Designing a nanobody against an ArsR family regulator

The target is an ArsR family transcriptional regulator from Flavobacterium, or possibly one domain of it. The binding site combines largely nonpolar helical surfaces with residues from both ends of the chain.

Target sequence: MLTESRVDILKIIHKNSKITIRELSENIGLSLSAIDKNLLFLKDLGILKRMKGANGGYWVIHFKLP

Starting nanobody (VHH), 119 residues: QVQLVESGGGLVQAGGSLRLSCGASGTAVSIFLAGWYRQASGKQRELVASITLFDETNYADSVKGRFTISRDNAKNTVYLQMNSLKPEDTAVYYCKALVVRGRTLVDYWGQGTQVTVSS

Folding the sequences together gives this model.
Amino acid sequence: MLTESRVDILKIIHKNSKITIRELSENIGLSLSAIDKNLLFLKDLGILKRMKGANGGYWVIHFKLP
Amino acid sequence: QVQLVESGGGLVQAGGSLRLSCGASGTAVSIFLAGWYRQASGKQRELVASITLFDETNYADSVKGRFTISRDNAKNTVYLQMNSLKPEDTAVYYCKALVVRGRTLVDYWGQGTQVTVSS
């Protein structure tokens, strides 16, 4: 299910794919732990992927329409 | 069980307007992506309009400027406003949506709603 928080996360990432977990927490008003749980859900669903490693990564949102 | 239910079709005079709705039924479901397709008798089904979760839209050339797709996430509903209708817009209109159901993404088609535009 895409809760309001999960939709907000996706919309913010869409505008800024390099946003950090701390910045998401600040923007949405959820704890770091809550942000992590929502990101895990979106990644497990296959909508969201983290690219590149420790030098700074970015998020990719996967979707297709025919 | 998830169903996509179209409504708003009917008979209308050329130059008129119709508003189609597509609602996703069921608990704990969310529309991620959606589109409207149409199929005229004897023709292939074609994409008319699509919309992303981010309100980014795309339209077939034949409907640009006349049709508007929109969505209401709180209601799990997608709309197609059809203005300046022409006889060639006559078709069965289908909603297609990529829906988050539980922990999976699933494509659903509606059963369709007939739009008939008379001259």
């Amino acid at each position: 299910m895409l809760t309001e928080s999960r939709v907000d996360i996706l919309k913010i990432i869409h505008k800024n794919s390099k946003i950090t977990i701390r910045e998401l927490s600040e923007n949405i008003g959820l704890s770091l732990s809550a942000i992590d749980k929502n990101l895990l859900f979106l990644k497990d669903l296959g909508i969201l992927k983290r690219m590149k490693g420790a030098n700074g990564g970015y998020w990719v949102i996967h979707f297709k329409l025919p | 069980q998830v169903q996509l239910v179209e409504s708003g079709g009917g008979l209308v005079q050329a130059g008129g307007s119709l508003r189609l709705s597509c609602g996703a039924s069921g608990t704990a479901v969310s529309i991620f992506l959606a589109g409207w397709y149409r199929q005229a008798s004897g023709k292939q089904r074609e994409l008319v309009a699509s919309i992303t979760l981010f309100d980014e839209t795309n339209y077939a050339d034949s409907v640009k400027g006349r049709f508007t797709i929109s969505r209401d996430n709180a209601k799990n509903t997608v709309y197609l406003q059809m203005n300046s209708l022409k006889p060639e817009d006559t078709a069965v209109y289908y909603c297609k949506a990529l829906v988050v159901r539980g922990r999976t993404l699933v494509d659903y088609w509606g059963q369709g709603t007939q739009v008939t535009v008379s001259s």

Numbering runs sequentially along each chain and follows no antibody scheme. The binder's CDR1 loop meets target Leu2, Ile47 and the tail around Phe63. CDR2 lies against the target helix bearing Val7 to His14, while CDR3 reaches target Met1, Phe41 and Leu45. All structures and binding outcomes here are computed, not measured.

1. The first candidate carries A28S in CDR1, where the original alanine only grazes target Met1. Versus the starting design, it is predicted to be about an equally good binder, so the start remains the running best. Serine makes the same marginal contact, which suggests that its hydroxyl has little to do here. Elsewhere, binder Tyr37 gains a hydrogen bond to the backbone of target Pro66, without evident benefit.

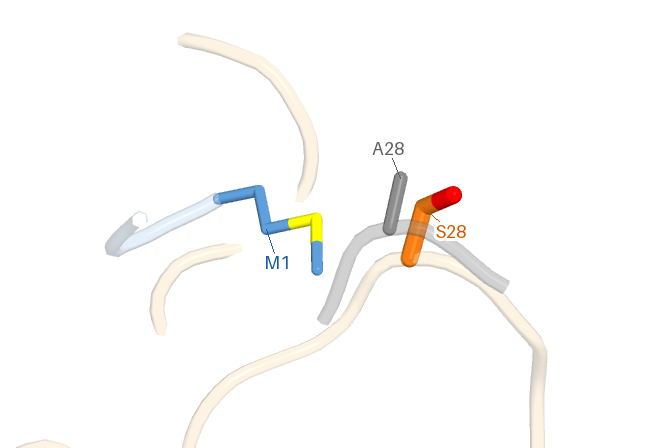
A28S beside target Met1, with the old side chain in gray, the new one in orange and the target in blue. The close-ups each come from a single predicted structure, whose polar contacts are dashed; the discussion ignores those that don't recur across predictions.

2. F32Y adds a hydroxyl to a CDR1 ring that rests against target Ile47 and Phe63. Predicted binding improves, and this candidate becomes the running best. Tyr32 contacts target Leu2, Ile47 and His62 and forms a hydrogen bond to the His62 backbone, although binder Thr52 loses touch with target Phe63. The likely advantage is a polar anchor added to a ring that still suits its nonpolar neighbors.

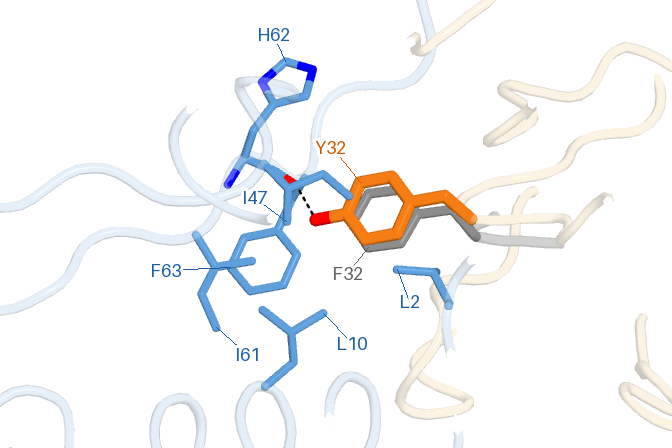
F32Y among target Leu2, Ile47, His62 and Phe63.

3. V100E puts an acid in CDR3, where valine nestles against target Met1, Leu2 and Leu45. The variant is predicted to perform far worse than the running best. Glu100 touches target Phe41 and Leu45 but leaves Met1 and Leu2, and binder Tyr32 loses its hydrogen bond. Placing a charge among nonpolar side chains probably carries a steep cost in lost hydration.

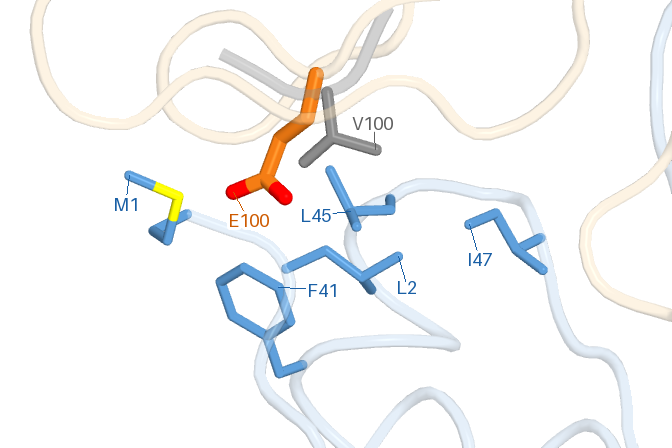
V100E with target Met1, Leu2, Phe41 and Leu45.

4. F54L trims a CDR2 residue whose ring spans target Leu10, Lys11, His14, Ile61 and Phe63. In silico this looks like a wash, and the running best keeps Phe54. Leucine retains target Lys11, His14 and Phe63, while binder Thr52 and Leu53 pick up target Phe63 and Leu2, respectively. A smaller hydrophobic side chain seems sufficient here.

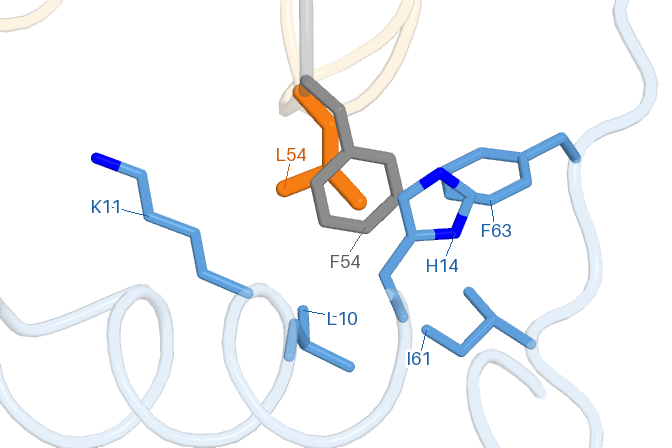
F54L with target Leu10, Lys11, His14, Ile61 and Phe63.

5. F54Q replaces the same ring, lodged between the target's first helix and Phe63, with a polar amide. The substitution is predicted to destabilize the complex greatly and is dropped. The variant cannot be placed reliably on the target, so its contacts are unknown. Since leucine is tolerated, the position probably needs nonpolar character more than an aromatic ring.

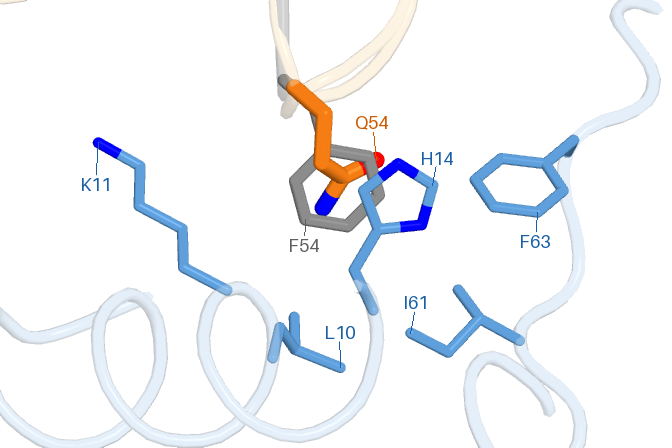
F54Q laid onto the earlier design's pose, near target Leu10, His14 and Phe63.

6. L105K changes a CDR3 leucine that lies against target Leu45 and Ile47. Computed binding strength is lower than for the running best, so the leucine stays. Lys105 still reaches target Leu45 but loses Ile47. Its flexible, charged side chain is probably a poorer cover for this nonpolar patch.

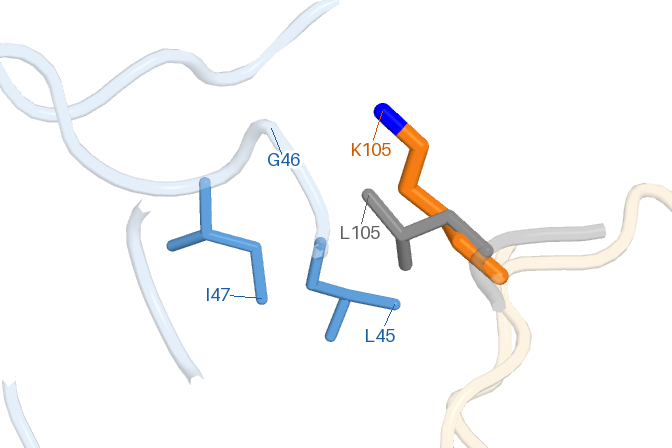
L105K beside target Leu45, Gly46 and Ile47.

7. L33A shortens a CDR1 side chain that runs along target Phe63, Lys64 and Leu65. The variant is expected to bind about as well as the running best, which stays unchanged. Ala33 makes no lasting contact, and binder Leu53 and Leu105 also lose some packing. However, binder Tyr37, Thr52 and Leu98 gain contacts with the target's tail, which may compensate. Bulk at position 33 appears dispensable.

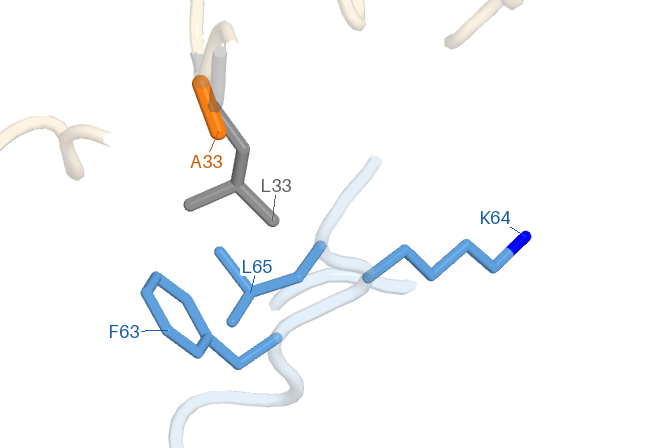
L33A beside target Phe63, Lys64 and Leu65.

8. This candidate combines L53I and F54L in CDR2. Beforehand, Leu53 touches target Val7 and Leu10, and Phe54 touches target Leu10, Lys11, His14, Ile61 and Phe63. Modelled binding improves, and both substitutions join F32Y in the running best. Ile53 meets target Leu2 and Val7, Leu54 keeps the ring's partners except Ile61, and binder Thr52 regains target Phe63. F54L alone is neutral, so the gain may come from the isoleucine's shape or from how the pair fits together. L53I is not tested alone.

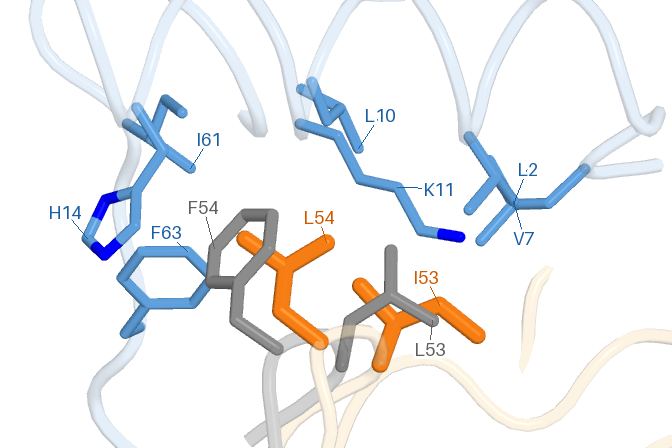
L53I and F54L with target Leu2, Val7, Leu10, Lys11, His14 and Phe63.

9. Y32M removes the tyrosine that sits against target Leu2 and Ile47 and bonds to the His62 backbone. The variant performs far worse than the running best in the predictions. Met32 contacts target Leu2, Ile47 and Phe63 but makes no hydrogen bond. Flexible nonpolar packing apparently cannot replace a rigid ring with an anchored hydroxyl.

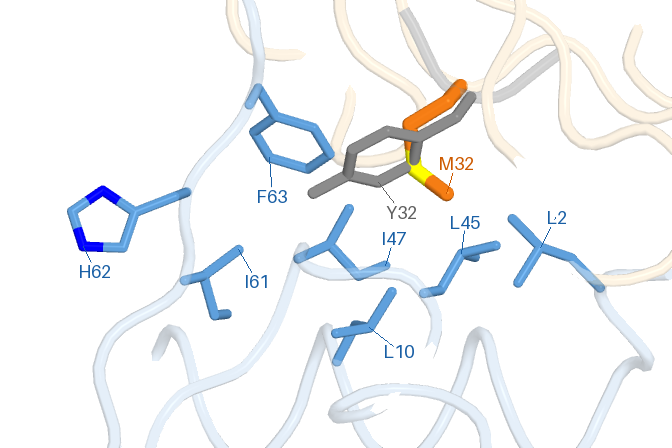
Y32M among target Leu2, Ile47, His62 and Phe63.

10. S30R enlarges a CDR1 serine that touches target Leu2 and hydrogen-bonds to its backbone. Checked in silico, it looks like a major downgrade and is set aside. Arg30 keeps those interactions and adds a salt bridge to target Glu4, while binder Ile53 loses target Val7. The contacts hardly explain so large a drop. An exposed salt bridge often contributes little, and arginine's bulk may disturb nearby packing.

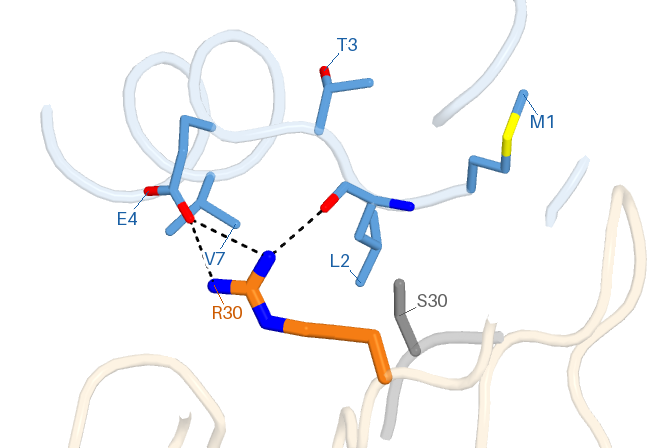
S30R with target Leu2, Glu4 and Val7.

11. Y32R puts a positive charge in place of the tyrosine that links target Leu2, Ile47 and the His62 backbone. The computed outcome is a strongly destabilized complex, so Tyr32 stays. No dependable bound arrangement emerges for this variant. A plausible inference is that arginine is hard to accommodate in such nonpolar surroundings.

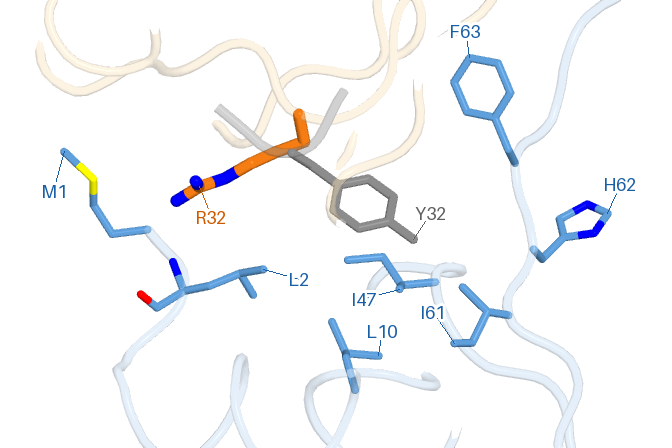
Y32R with target Leu2, Ile47, His62 and Phe63.

12. Y32Q offers a neutral amide where tyrosine contacts target Leu2 and Ile47 and bonds to His62. Predicted binding strength is far below that of the running best. Gln32 touches target Ile47 and Phe63 without recreating the hydrogen bond, and binder Lys96 loses its own bond to the backbone of target Pro66. Glutamine can form hydrogen bonds, but here it probably lacks tyrosine's reach and flat packing surface.

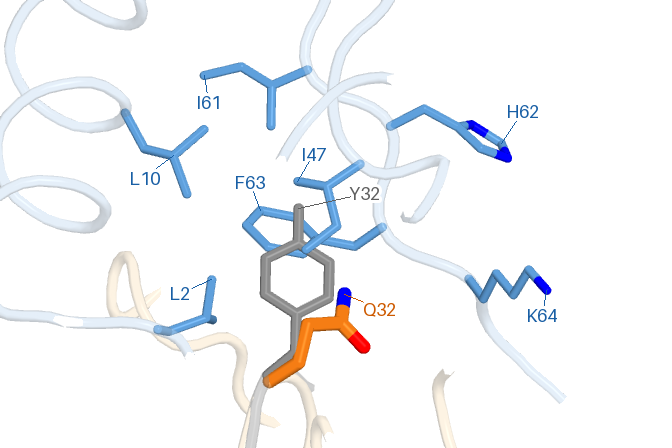
Y32Q among target Leu2, Ile47, His62 and Phe63.

13. V100L adds a carbon to the CDR3 valine, which now contacts target Met1, Leu2, Phe41 and Leu45. Versus the running best, the variant is predicted to be much the weaker binder. Leu100 touches the same residues, so its contacts do not explain the loss. Taken with V100E, the result suggests that valine's compact, beta-branched shape matters along with its nonpolar character.

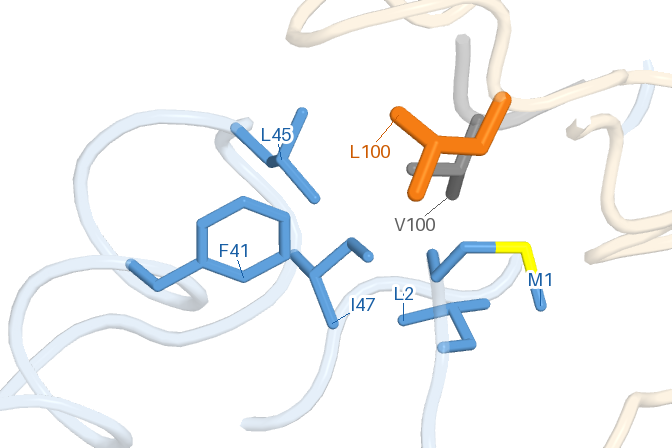
V100L with target Met1, Leu2, Phe41 and Leu45.

14. T52S and T104L come together: Thr52 in CDR2 leans on target Phe63, while Thr104 in CDR3 only brushes target Leu45. Predicted binding worsens, and neither substitution is kept. Ser52 still meets target Phe63, and Leu104 remains at the margin. The contacts offer no explanation, and the loss cannot be assigned to either change alone.

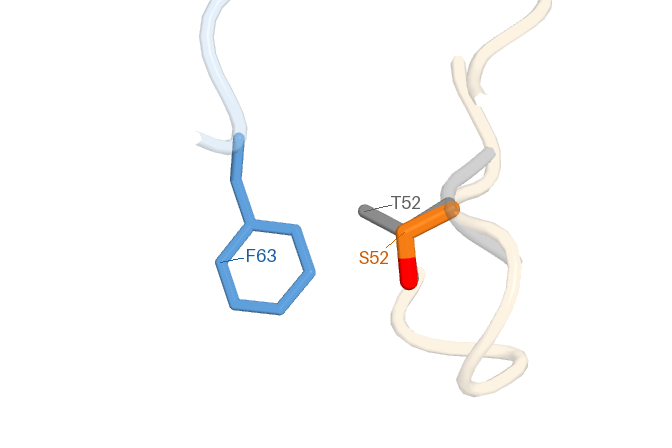
T52S beside target Phe63.

15. Y32W installs a larger ring where tyrosine touches target Leu2 and Ile47 and bonds to the His62 backbone. The variant is expected to perform far worse than the running best. Trp32 spreads across target Leu2, Leu10, Ile47, Ile61 and Phe63, yet lacks the hydrogen bond. Together with the other residues tried here, this suggests that a well-placed hydroxyl is worth more than broader packing.

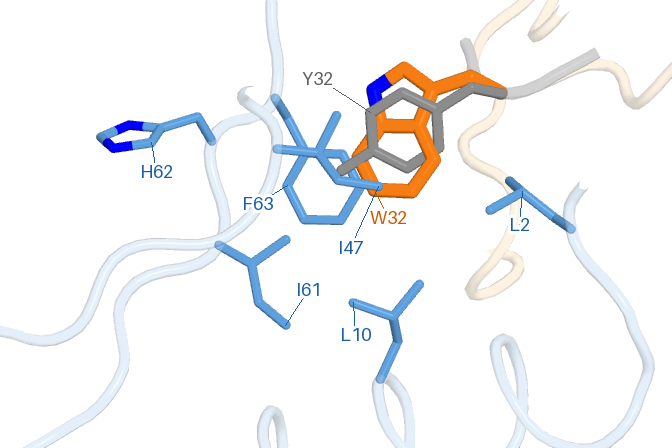
Y32W among target Leu2, Leu10, Ile47, Ile61, His62 and Phe63.

16. G35I adds a branched side chain at the end of CDR1, where glycine scarcely reaches target Leu65. By computation this is a large downgrade, and the glycine stays. Ile35 contacts target Pro66, but binder Leu33 loses target Phe63 and Lys64, and binder Lys96 loses its hydrogen bond to Pro66. The added bulk probably displaces the target's tail.

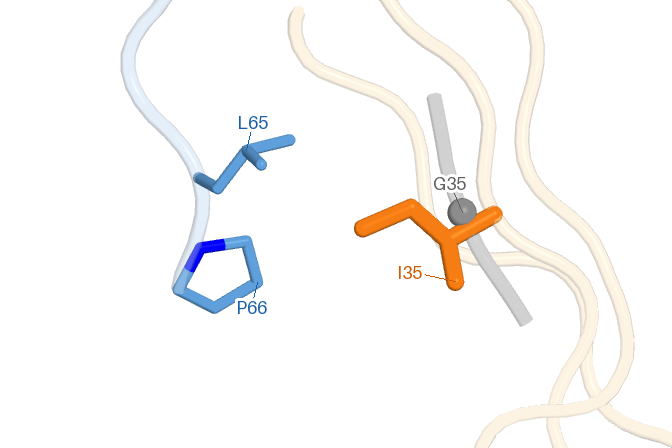
G35I beside target Leu65 and Pro66.

17. L33D introduces an acid where leucine lies along target Phe63, Lys64 and Leu65. It is predicted to stabilize the complex and enters the running best. Asp33 keeps target Phe63 and Leu65 and hydrogen-bonds to the Lys64 backbone. Binder Leu98 gains target Lys64 and Leu65, while binder Lys96 trades its bond to target Pro66 for contact with Leu65. The carboxylate likely accepts a hydrogen bond from a backbone amide, settling the tail against CDR3.

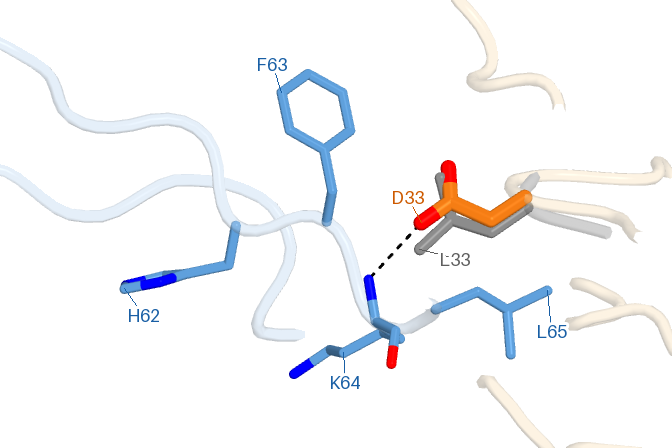
L33D with target His62, Phe63, Lys64 and Leu65.

18. D33M exchanges that aspartate, which touches target Phe63 and Leu65 and bonds to Lys64, for a nonpolar side chain. Modelled binding strength is lower than for the running best, so Asp33 stays. Met33 contacts the same stretch without the hydrogen bond. Binder Leu98 loses its hold on the tail, although binder Tyr37 and Lys96 engage target Pro66. This supports the idea that aspartate's advantage comes from the backbone bond.

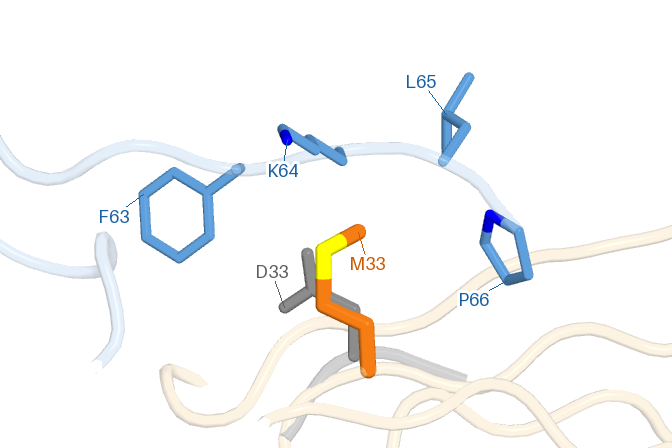
D33M with target Phe63, Lys64, Leu65 and Pro66.

The best design overall is candidate 17, which carries F32Y, L33D, L53I and F54L. It is predicted to bind far better than the starting nanobody, and its interface is modelled with confidence.

Final sequence: QVQLVESGGGLVQAGGSLRLSCGASGTAVSIYDAGWYRQASGKQRELVASITILDETNYADSVKGRFTISRDNAKNTVYLQMNSLKPEDTAVYYCKALVVRGRTLVDYWGQGTQVTVSS

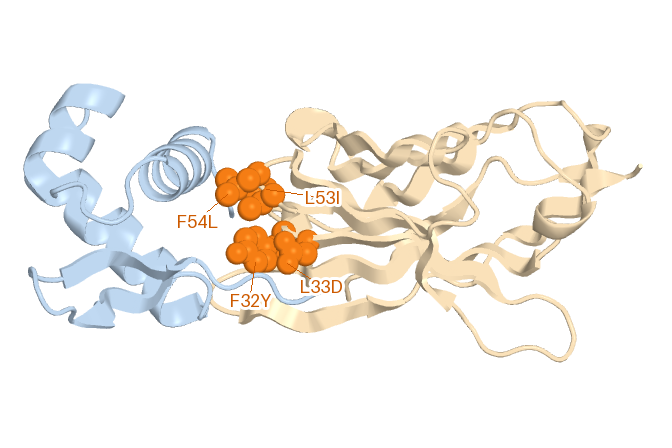
The whole final complex, with the target in pale blue, the binder in pale orange and the side chains that differ from the start as orange spheres.

For this target, the predictions favor closely fitted nonpolar packing, secured by hydrogen bonds from CDR1 to the target's backbone. Binder Ser30 bonds to target Leu2, binder Tyr32 to target His62, and binder Asp33 to target Lys64. Tyrosine is preferred at position 32 over phenylalanine, and strongly over methionine, arginine, glutamine and tryptophan. Position 33 needs little bulk and does best with aspartate.

In CDR2, the predictions favor the aliphatic pair Ile53 and Leu54 against the target's first helix, flanked by binder Thr52 on target Phe63 and binder Glu56 bonded to target His14. In CDR3, they favor compact valine at position 100 and leucine over lysine at 105, while binder Lys96 and Leu98 support the target's tail.

The changes to avoid are glutamine at binder position 54, charge or extra length at 100, bulky replacements for Ser30 or Gly35, and T52S paired with T104L. An added salt bridge or a wider contact surface does not by itself improve predicted binding.